The starting design is a 64-residue minibinder that lays two helices against ADP-ribosylation factor 1 from Hexamita inflata.

Target sequence: MNFCTKCKKVQEVRVLMLGLGGSGKTALLYQWKLGELITTIPTIGLNIEQVKIKNISLNIWDVGGQERMRPLWRHYLSSIHNNVLFFVINSAERDQRVIYETKNQLLNLLENQLKFHSIPILIIFNKTDLNNSLTNEEIEEEYDFKIGESELKIHSVHKIKVMRTSALNSDCLPEIMDWVQLIILKKKKF

Starting binder: MSKKARKLIEQIQDELNAIDKQLDYVINIQGYPEEQDIRLLKSLSEGAVELVEKLEEVVKNGDN

Backbone model:
Amino acid sequence: MNFCTKCKKVQEVRVLMLGLGGSGKTALLYQWKLGELITTIPTIGLNIEQVKIKNISLNIWDVGGQERMRPLWRHYLSSIHNNVLFFVINSAERDQRVIYETKNQLLNLLENQLKFHSIPILIIFNKTDLNNSLTNEEIEEEYDFKIGESELKIHSVHKIKVMRTSALNSDCLPEIMDWVQLIILKKKKF
Amino acid sequence: MSKKARKLIEQIQDELNAIDKQLDYVINIQGYPEEQDIRLLKSLSEGAVELVEKLEEVVKNGDN
């Protein structure tokens, strides 16, 4: 391959994208891919998409989040080397049973299914454009996560970032890419 | 057909659909299999086989 002084090496990043049904996960993926809001249907199985900005290509495995689809999660968590996990949460969800289930699924991921290796995790509180969405303070109270720019650690060696997104706010992707780039550079040093 | 059998059939269908989508990605998008793609396909295939074995037991025992 001929080296071009103006060309930068493209970094391929494998992303596993999880979250319960109703989180808006697939709509967010296609907003990133297509640049516009689309109507989605519940994901049966898997969507695989590439999202490219600058020198980073995110290869995103969007695995269905309905209760029926969750048995598939183990295959993707145990069988491929994900560079980063995106976990999408509906920030407009106020039903305590759904919140509890979301927390249980996330804890199961951290404590049981991701035992083998430290993996960076981006927790995305989606649907912040809705009138009843949780505030940052409510997210901290309900989920024990602090919204912010810094990495957070929860009960483990995982580097965790928590952020809010909206299907109407197309600017979240550059922040995500910046964070992913930082994580990749740190992994290369070790 | 019992509820257990129907649920197992749905789970088998889900595993097979995931295999098909992974194969489509490898063949039509990536163009070549990486070792991790093969490991994922193997994991999905083993999951489907296990579910078929469970389905056989349910049908044999006549569970509701």
């Amino acid at each position: 391959m001929n080296f071009c002084t103006k060309c930068k090496k493209v970094q391929e990043v494998r992303v596993l994208m999880l979250g319960l049904g109703g989180s808006g996960k697939t709509a967010l993926l296609y907003q990133w891919k297509l640049g516009e809001l689309i109507t989605t249907i519940p994901t049966i199985g898997l969507n695989i998409e590439q999202v490219k900005i600058k020198n980073i290509s995110l290869n995103i495995w969007d695995v269905g989040g309905q209760e029926r689809m969750r048995p598939l999660w183990r295959h993707y968590l145990s069988s491929i080397h994900n560079n980063v996990l995106f976990f999408v949460i509906n920030s407009a969800e106020r039903d305590q049973r759904v919140i509890y289930e979301t927390k249980n699924q996330l804890l199961n991921l951290l404590e049981n299914q991701l035992k083998f290796h430290s993996i960076p995790i981006l927790i995305i509180f989606n649907k912040t454009d809705l009138n009843n969405s949780l505030t940052n303070e409510e997210i901290e109270e309900e989920y024990d996560f602090k919204i912010g720019e810094s990495e957070l650690k929860i009960h483990s060696v995982h580097k965790i970032k928590v952020m809010r997104t909206s299907a109407l706010n197309s600017d979240c992707l550059p922040e995500i890419m910046d964070w992913v780039q930082l994580i990749i550079l740190k992994k290369k040093k070790f | 057909m019992s509820k257990k059998a129907r649920k197992l059939i749905e789970q088998i269908q889900d595993e097979l659909n995931a295999i098909d989508k992974q194969l489509d990605y490898v063949i039509n998008i990536q163009g070549y299999p990486e070792e991790q793609d093969i490991r994922l396909l193997k994991s999905l295939s083993e999951g489907a086989v296990e579910l078929v074995e469970k389905l056989e037991e349910v049908v044999k025992n006549g569970d509701n």

The binder's first helix runs from the target's Arg68, Met69 and Leu72 across to its Leu46, Ile48 and Trp61. The second helix rests on the target's His75, Tyr76 and Ser79, while the binder's Glu34 and Asp37 form salt bridges with the target's Arg14. All structures and outcomes here are computed, not measured by experiment. Each variant is built on the best design so far, called the reference, and compared with it.

Does E34Q/R39H/L40T improve the binder's affinity? No, predicted affinity drops sharply, and no reliable pose emerges. In the reference, the binder's Glu34 pairs with the target's Arg14, and Leu40 nestles against the target's His75, Tyr76, Ser79 and Ile80; binder Arg39 only grazes the surface. Losing a charge and shrinking a hydrophobic side chain could both hurt, but their effects cannot be separated.

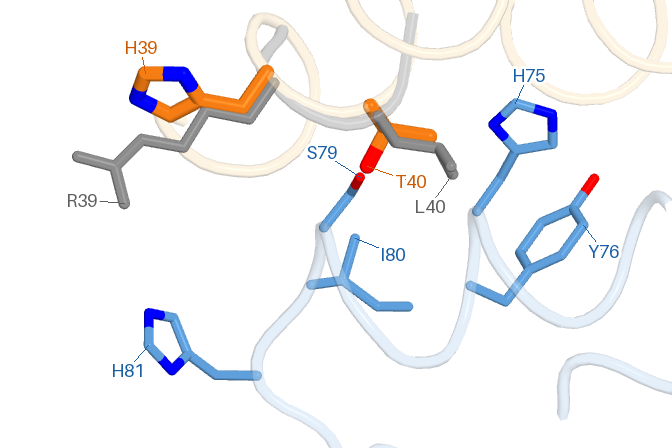
L40T and R39H laid onto the reference pose near target His75, Tyr76, Ser79 and Ile80, with old side chains gray, new ones orange and target residues blue. The close-ups each come from a single predicted structure, whose polar contacts are dashed; the description keeps to bonds found in a majority of the models.

Does the Q13N/D14Q/E34D variant hold the target more tightly? Seemingly not; its modelled grip loosens greatly, leaving its placement uncertain. Binder Gln13 makes little contact to begin with. D14Q removes the charge that pairs with the target's Arg68, and E34D shortens the side chain reaching for the target's Arg14, so weakened salt bridges are a plausible cause.

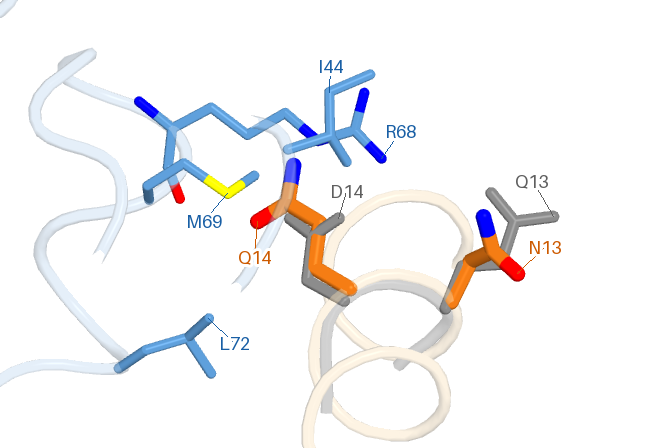
D14Q and Q13N laid onto the reference pose near target Ile44, Arg68, Met69 and Leu72.

Would D14I/N17Y/S43P be worth keeping? Yes, predicted binding improves, and this becomes the reference. The binder's Ile14 gives up the salt bridge to the target's Arg68 but packs against that residue, Met69 and now Leu72. Binder position 17, previously without a steady partner, now reaches the target's Ile44 and Leu46 and hydrogen bonds to the Leu46 backbone. Binder Pro43, meanwhile, loses serine's hydrogen bonds to the target's His75 and Ser79. The added hydrophobic contact probably outweighs that loss.

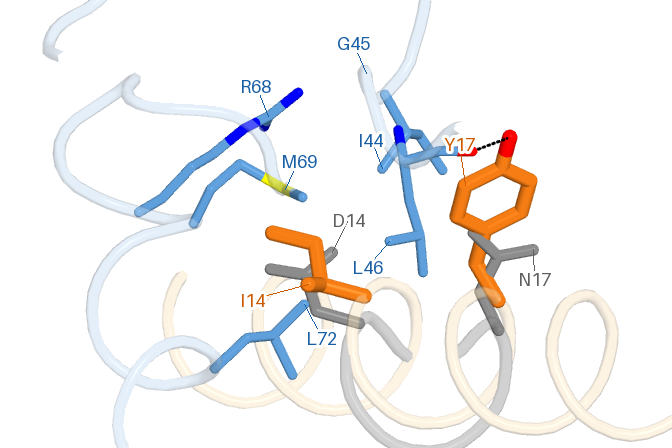
D14I and N17Y beside target Ile44, Leu46, Arg68, Met69 and Leu72.

Is E15Y likely to make the binder stickier? Yes, it is predicted to be stickier, and the mutation is carried forward. The binder's Glu15 already touches the target's Leu72 and hydrogen bonds to His75. Tyrosine does both and also packs against His75, suggesting that this site suits a broad ring with a polar tip.

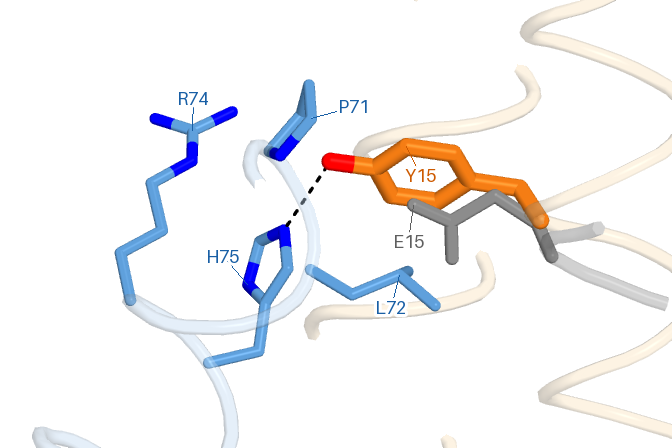
E15Y beside target Pro71, Leu72, Arg74 and His75.

Does I14D/Y15E/Y17N undermine what the reference does well? Yes, computed binding falls steeply, with no dependable pose. These reversions leave the starting sequence with only Pro43 changed. They strip out the large side chains covering the target's Ile44, Met69, Leu72 and His75, which supports the idea that the earlier gains come from the first helix.

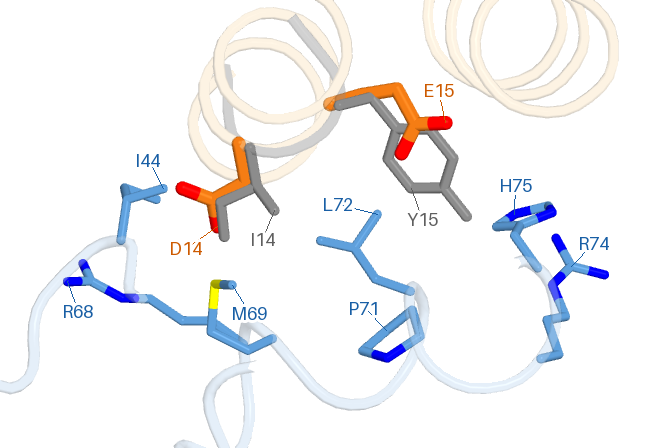
I14D and Y15E laid onto the reference pose near target Arg68, Met69, Leu72 and His75.

Does Y25F/Q36H/L40A raise affinity? No, predicted affinity drops. The binder's Phe25 still rests on the target's Ile48 and Trp61, but His36 touches the target's His81 without glutamine's hydrogen bond to its backbone. Binder Ala40 trades leucine's packing on the target's His75 and Tyr76 for contact with Ile80 and a backbone hydrogen bond to His75. Elsewhere, binder Tyr15 lets go of His75 and Glu34 loses its salt bridge. The smaller side chain at 40 may let the binder shift, despite some new contacts.

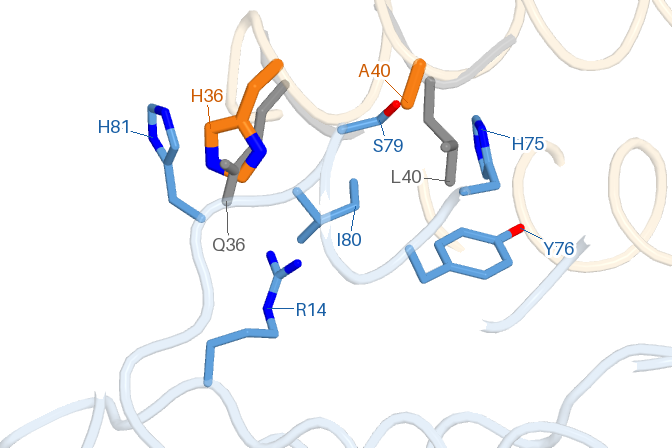
Q36H and L40A beside target Arg14, His75, Tyr76, Ile80 and His81.

Does Q30H/P43S tighten the hold on the target? Seemingly yes, by a large predicted margin, making this the new reference. The binder's His30 hydrogen bonds to the target's Glu12, where glutamine had no lasting contact. Restoring binder Ser43 brings back side-chain and backbone hydrogen bonds to the target's His75, and removing proline probably relieves the helix too. Binder Tyr25 also gains a hydrogen bond to target Asn59, and binder Glu50 a salt bridge to target Arg74. The two mutations share the credit.

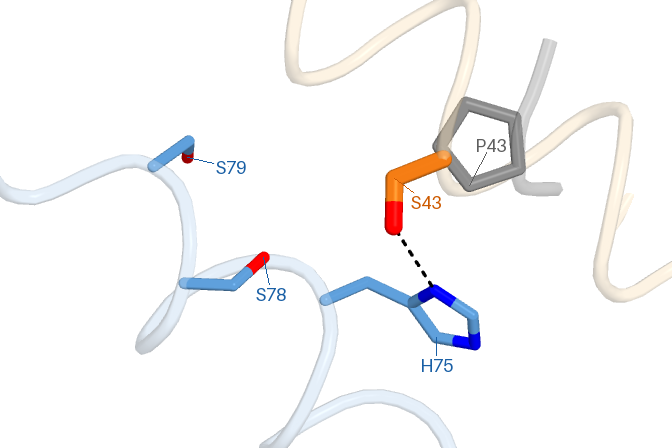
P43S beside target His75, Ser78 and Ser79.

Is there anything to gain by adopting Q36R? Not especially; predicted binding barely changes, so Gln36 stays. The binder's arginine exchanges a hydrogen bond to the target's Asn83 for one to the His81 backbone and adds some packing. It also puts a positive charge next to the target's Arg14, which may cancel any benefit.

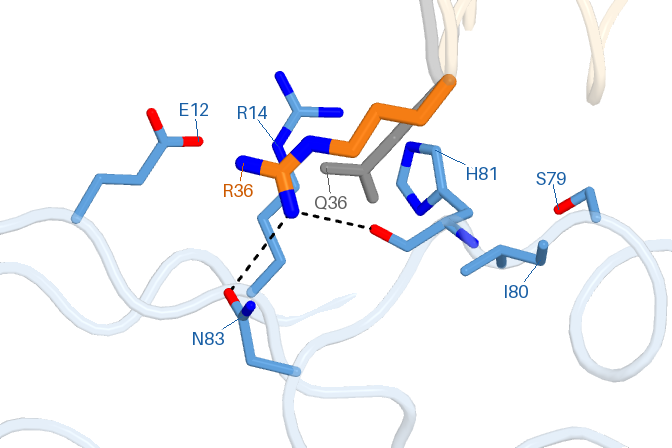
Q36R beside target Arg14, His81 and Asn83.

Should we expect Q22E/D37G to make a stickier binder? No, it is predicted to be far less sticky. The binder's Glu22 keeps glutamine's contacts with the target's Trp61 and even adds a salt bridge to Arg14. But binder Gly37 loses its own bridge to Arg14, as does Glu34, and His30 parts from the target's Glu12. Glycine may loosen the second helix and nearby loop more than the new bridge can repay.

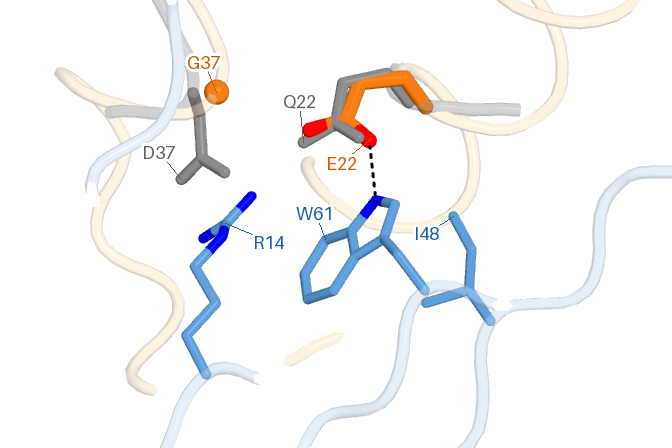
Q22E and D37G beside target Arg14, Ile48 and Trp61.

Does Y25F on its own weaken the interface? No, it keeps pace in the predictions, and the reference stands. The binder's phenylalanine loses the hydrogen bond to the target's Asn59 but packs against it, along with Ile48 and Trp61. The ring appears to matter more than the hydroxyl, making this mutation an unlikely culprit in Y25F/Q36H/L40A.

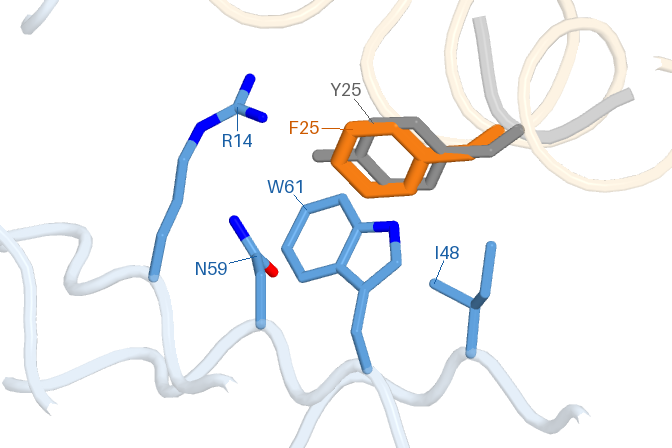
Y25F beside target Arg14, Ile48, Asn59 and Trp61.

Can I14K/A18S/K21M improve affinity? No, predicted affinity plunges, and the binder cannot be placed with confidence. In the reference, binder Ile14 and Ala18 both touch the target's Leu72, while Lys21 lies on its Leu46. Lysine at 14 would bring a positive charge near the target's Arg68, and serine would add polarity to a greasy patch, though no single mutation can be blamed.

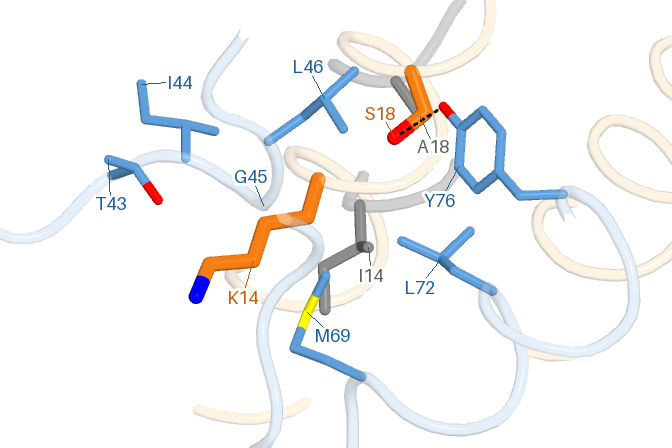
I14K and A18S laid onto the reference pose near target Ile44, Leu46, Met69 and Leu72.

Does the Y15L variant grip more tightly? Seemingly not; the modelled grip is much looser, and no convincing pose remains. In the current reference, binder Tyr15 packs on the target's Leu72 and His75 and hydrogen bonds to both His75 and the Pro71 backbone. Leucine has neither the ring nor the hydroxyl, so hydrophobicity alone seems insufficient here.

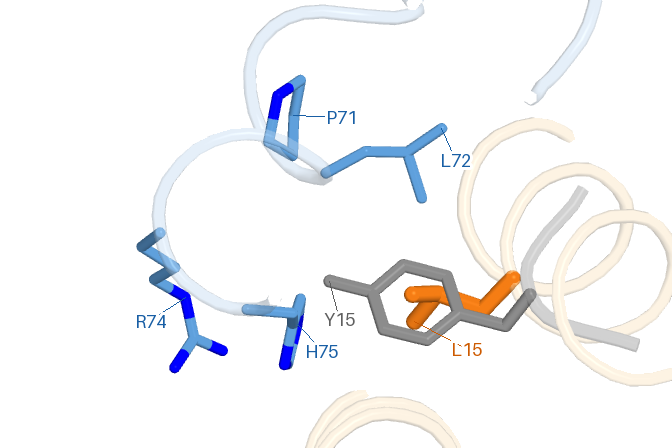
Y15L laid onto the reference pose near target Pro71, Leu72 and His75.

Would Y25F/Q36M earn a place in the design? Not especially; computed binding is about the same, and neither mutation is kept. Binder Phe25 behaves as before, while Met36 still leans on the target's Arg14 but has no hydrogen bond to Asn83. That bond looks dispensable.

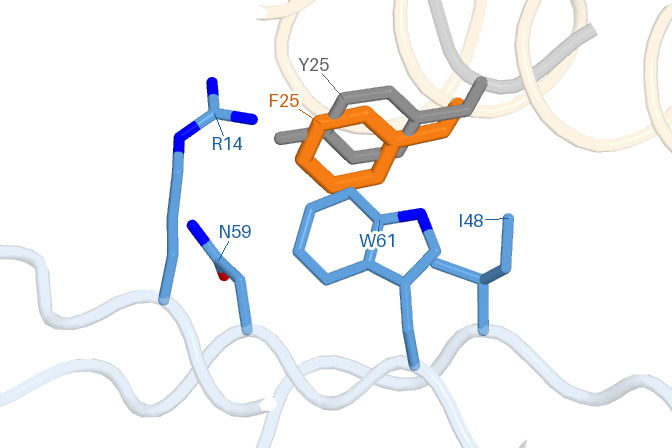
Y25F beside target Ile48, Asn59 and Trp61.

Is I14L likely to add stickiness? No, predicted binding is essentially unchanged, and Ile14 stays. Leucine still packs on the target's Arg68 and Met69, although both it and binder Ala18 lose touch with the target's Leu72. The site apparently accepts either hydrophobic shape.

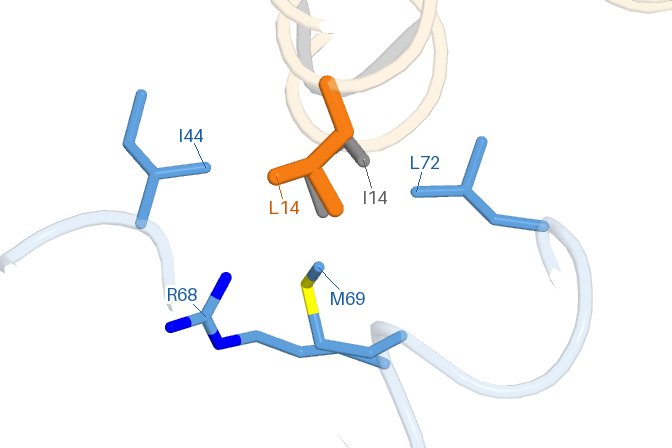
I14L beside target Ile44, Arg68, Met69 and Leu72.

Does Y15I/I29Y undercut the reference? Yes, predicted binding is far weaker. Binder Tyr29 keeps isoleucine's packing on the target's Gln50 and adds hydrogen bonds to it and Glu12. Binder Ile15 still touches the target's Leu72 and His75 but loses tyrosine's hydrogen bonds. Other first-helix contacts slip too, including the hydrogen bonds from binder Gln11 to the target's Arg68 backbone and from Gln22 to its Trp61. Given the Y15L result, position 15 is the likelier cause.

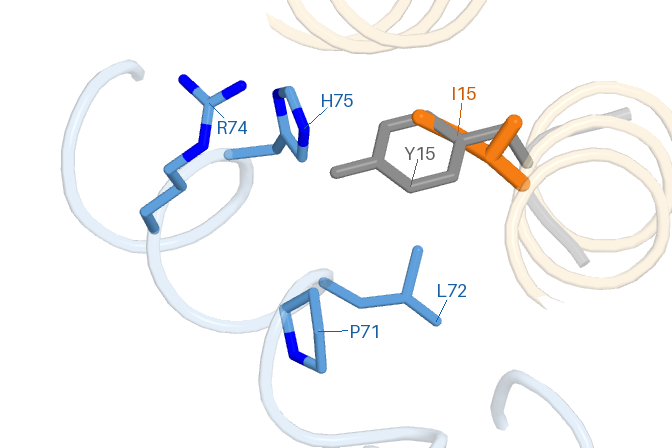
Y15I beside target Pro71, Leu72, Arg74 and His75.

The best design overall is therefore the Q30H/P43S variant, which differs from the start by D14I/E15Y/N17Y/Q30H. It has a confidently modelled interface and is predicted to bind far better than the starting design.

Final binder: MSKKARKLIEQIQIYLYAIDKQLDYVINIHGYPEEQDIRLLKSLSEGAVELVEKLEEVVKNGDN

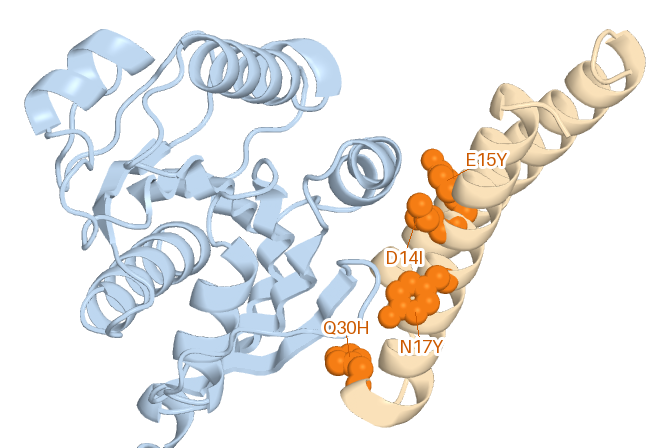
The final complex, with the target pale blue, the binder pale orange and side chains that differ from the start shown as orange spheres.

Against this target, the predictions favor a first helix with isoleucine or leucine at 14 on the target's Met69, tyrosine at 17 over its Ile44 and Leu46, and an aromatic ring at 25 on its Ile48 and Trp61. The clearest preference is tyrosine at binder position 15, which both packs and hydrogen bonds around the target's Pro71, Leu72 and His75.

Further along the binder, they favor His30 facing the target's Glu12, acidic residues at 34 and 37 facing its Arg14, and Leu40 and Ser43 against its His75, although these positions were only changed in combination. Binder position 36 is forgiving, accepting glutamine, arginine or methionine. The predictions argue most firmly against an aliphatic side chain at 15 and, more tentatively, against charge at 14, glycine at 37, small residues at 40 and proline at 43.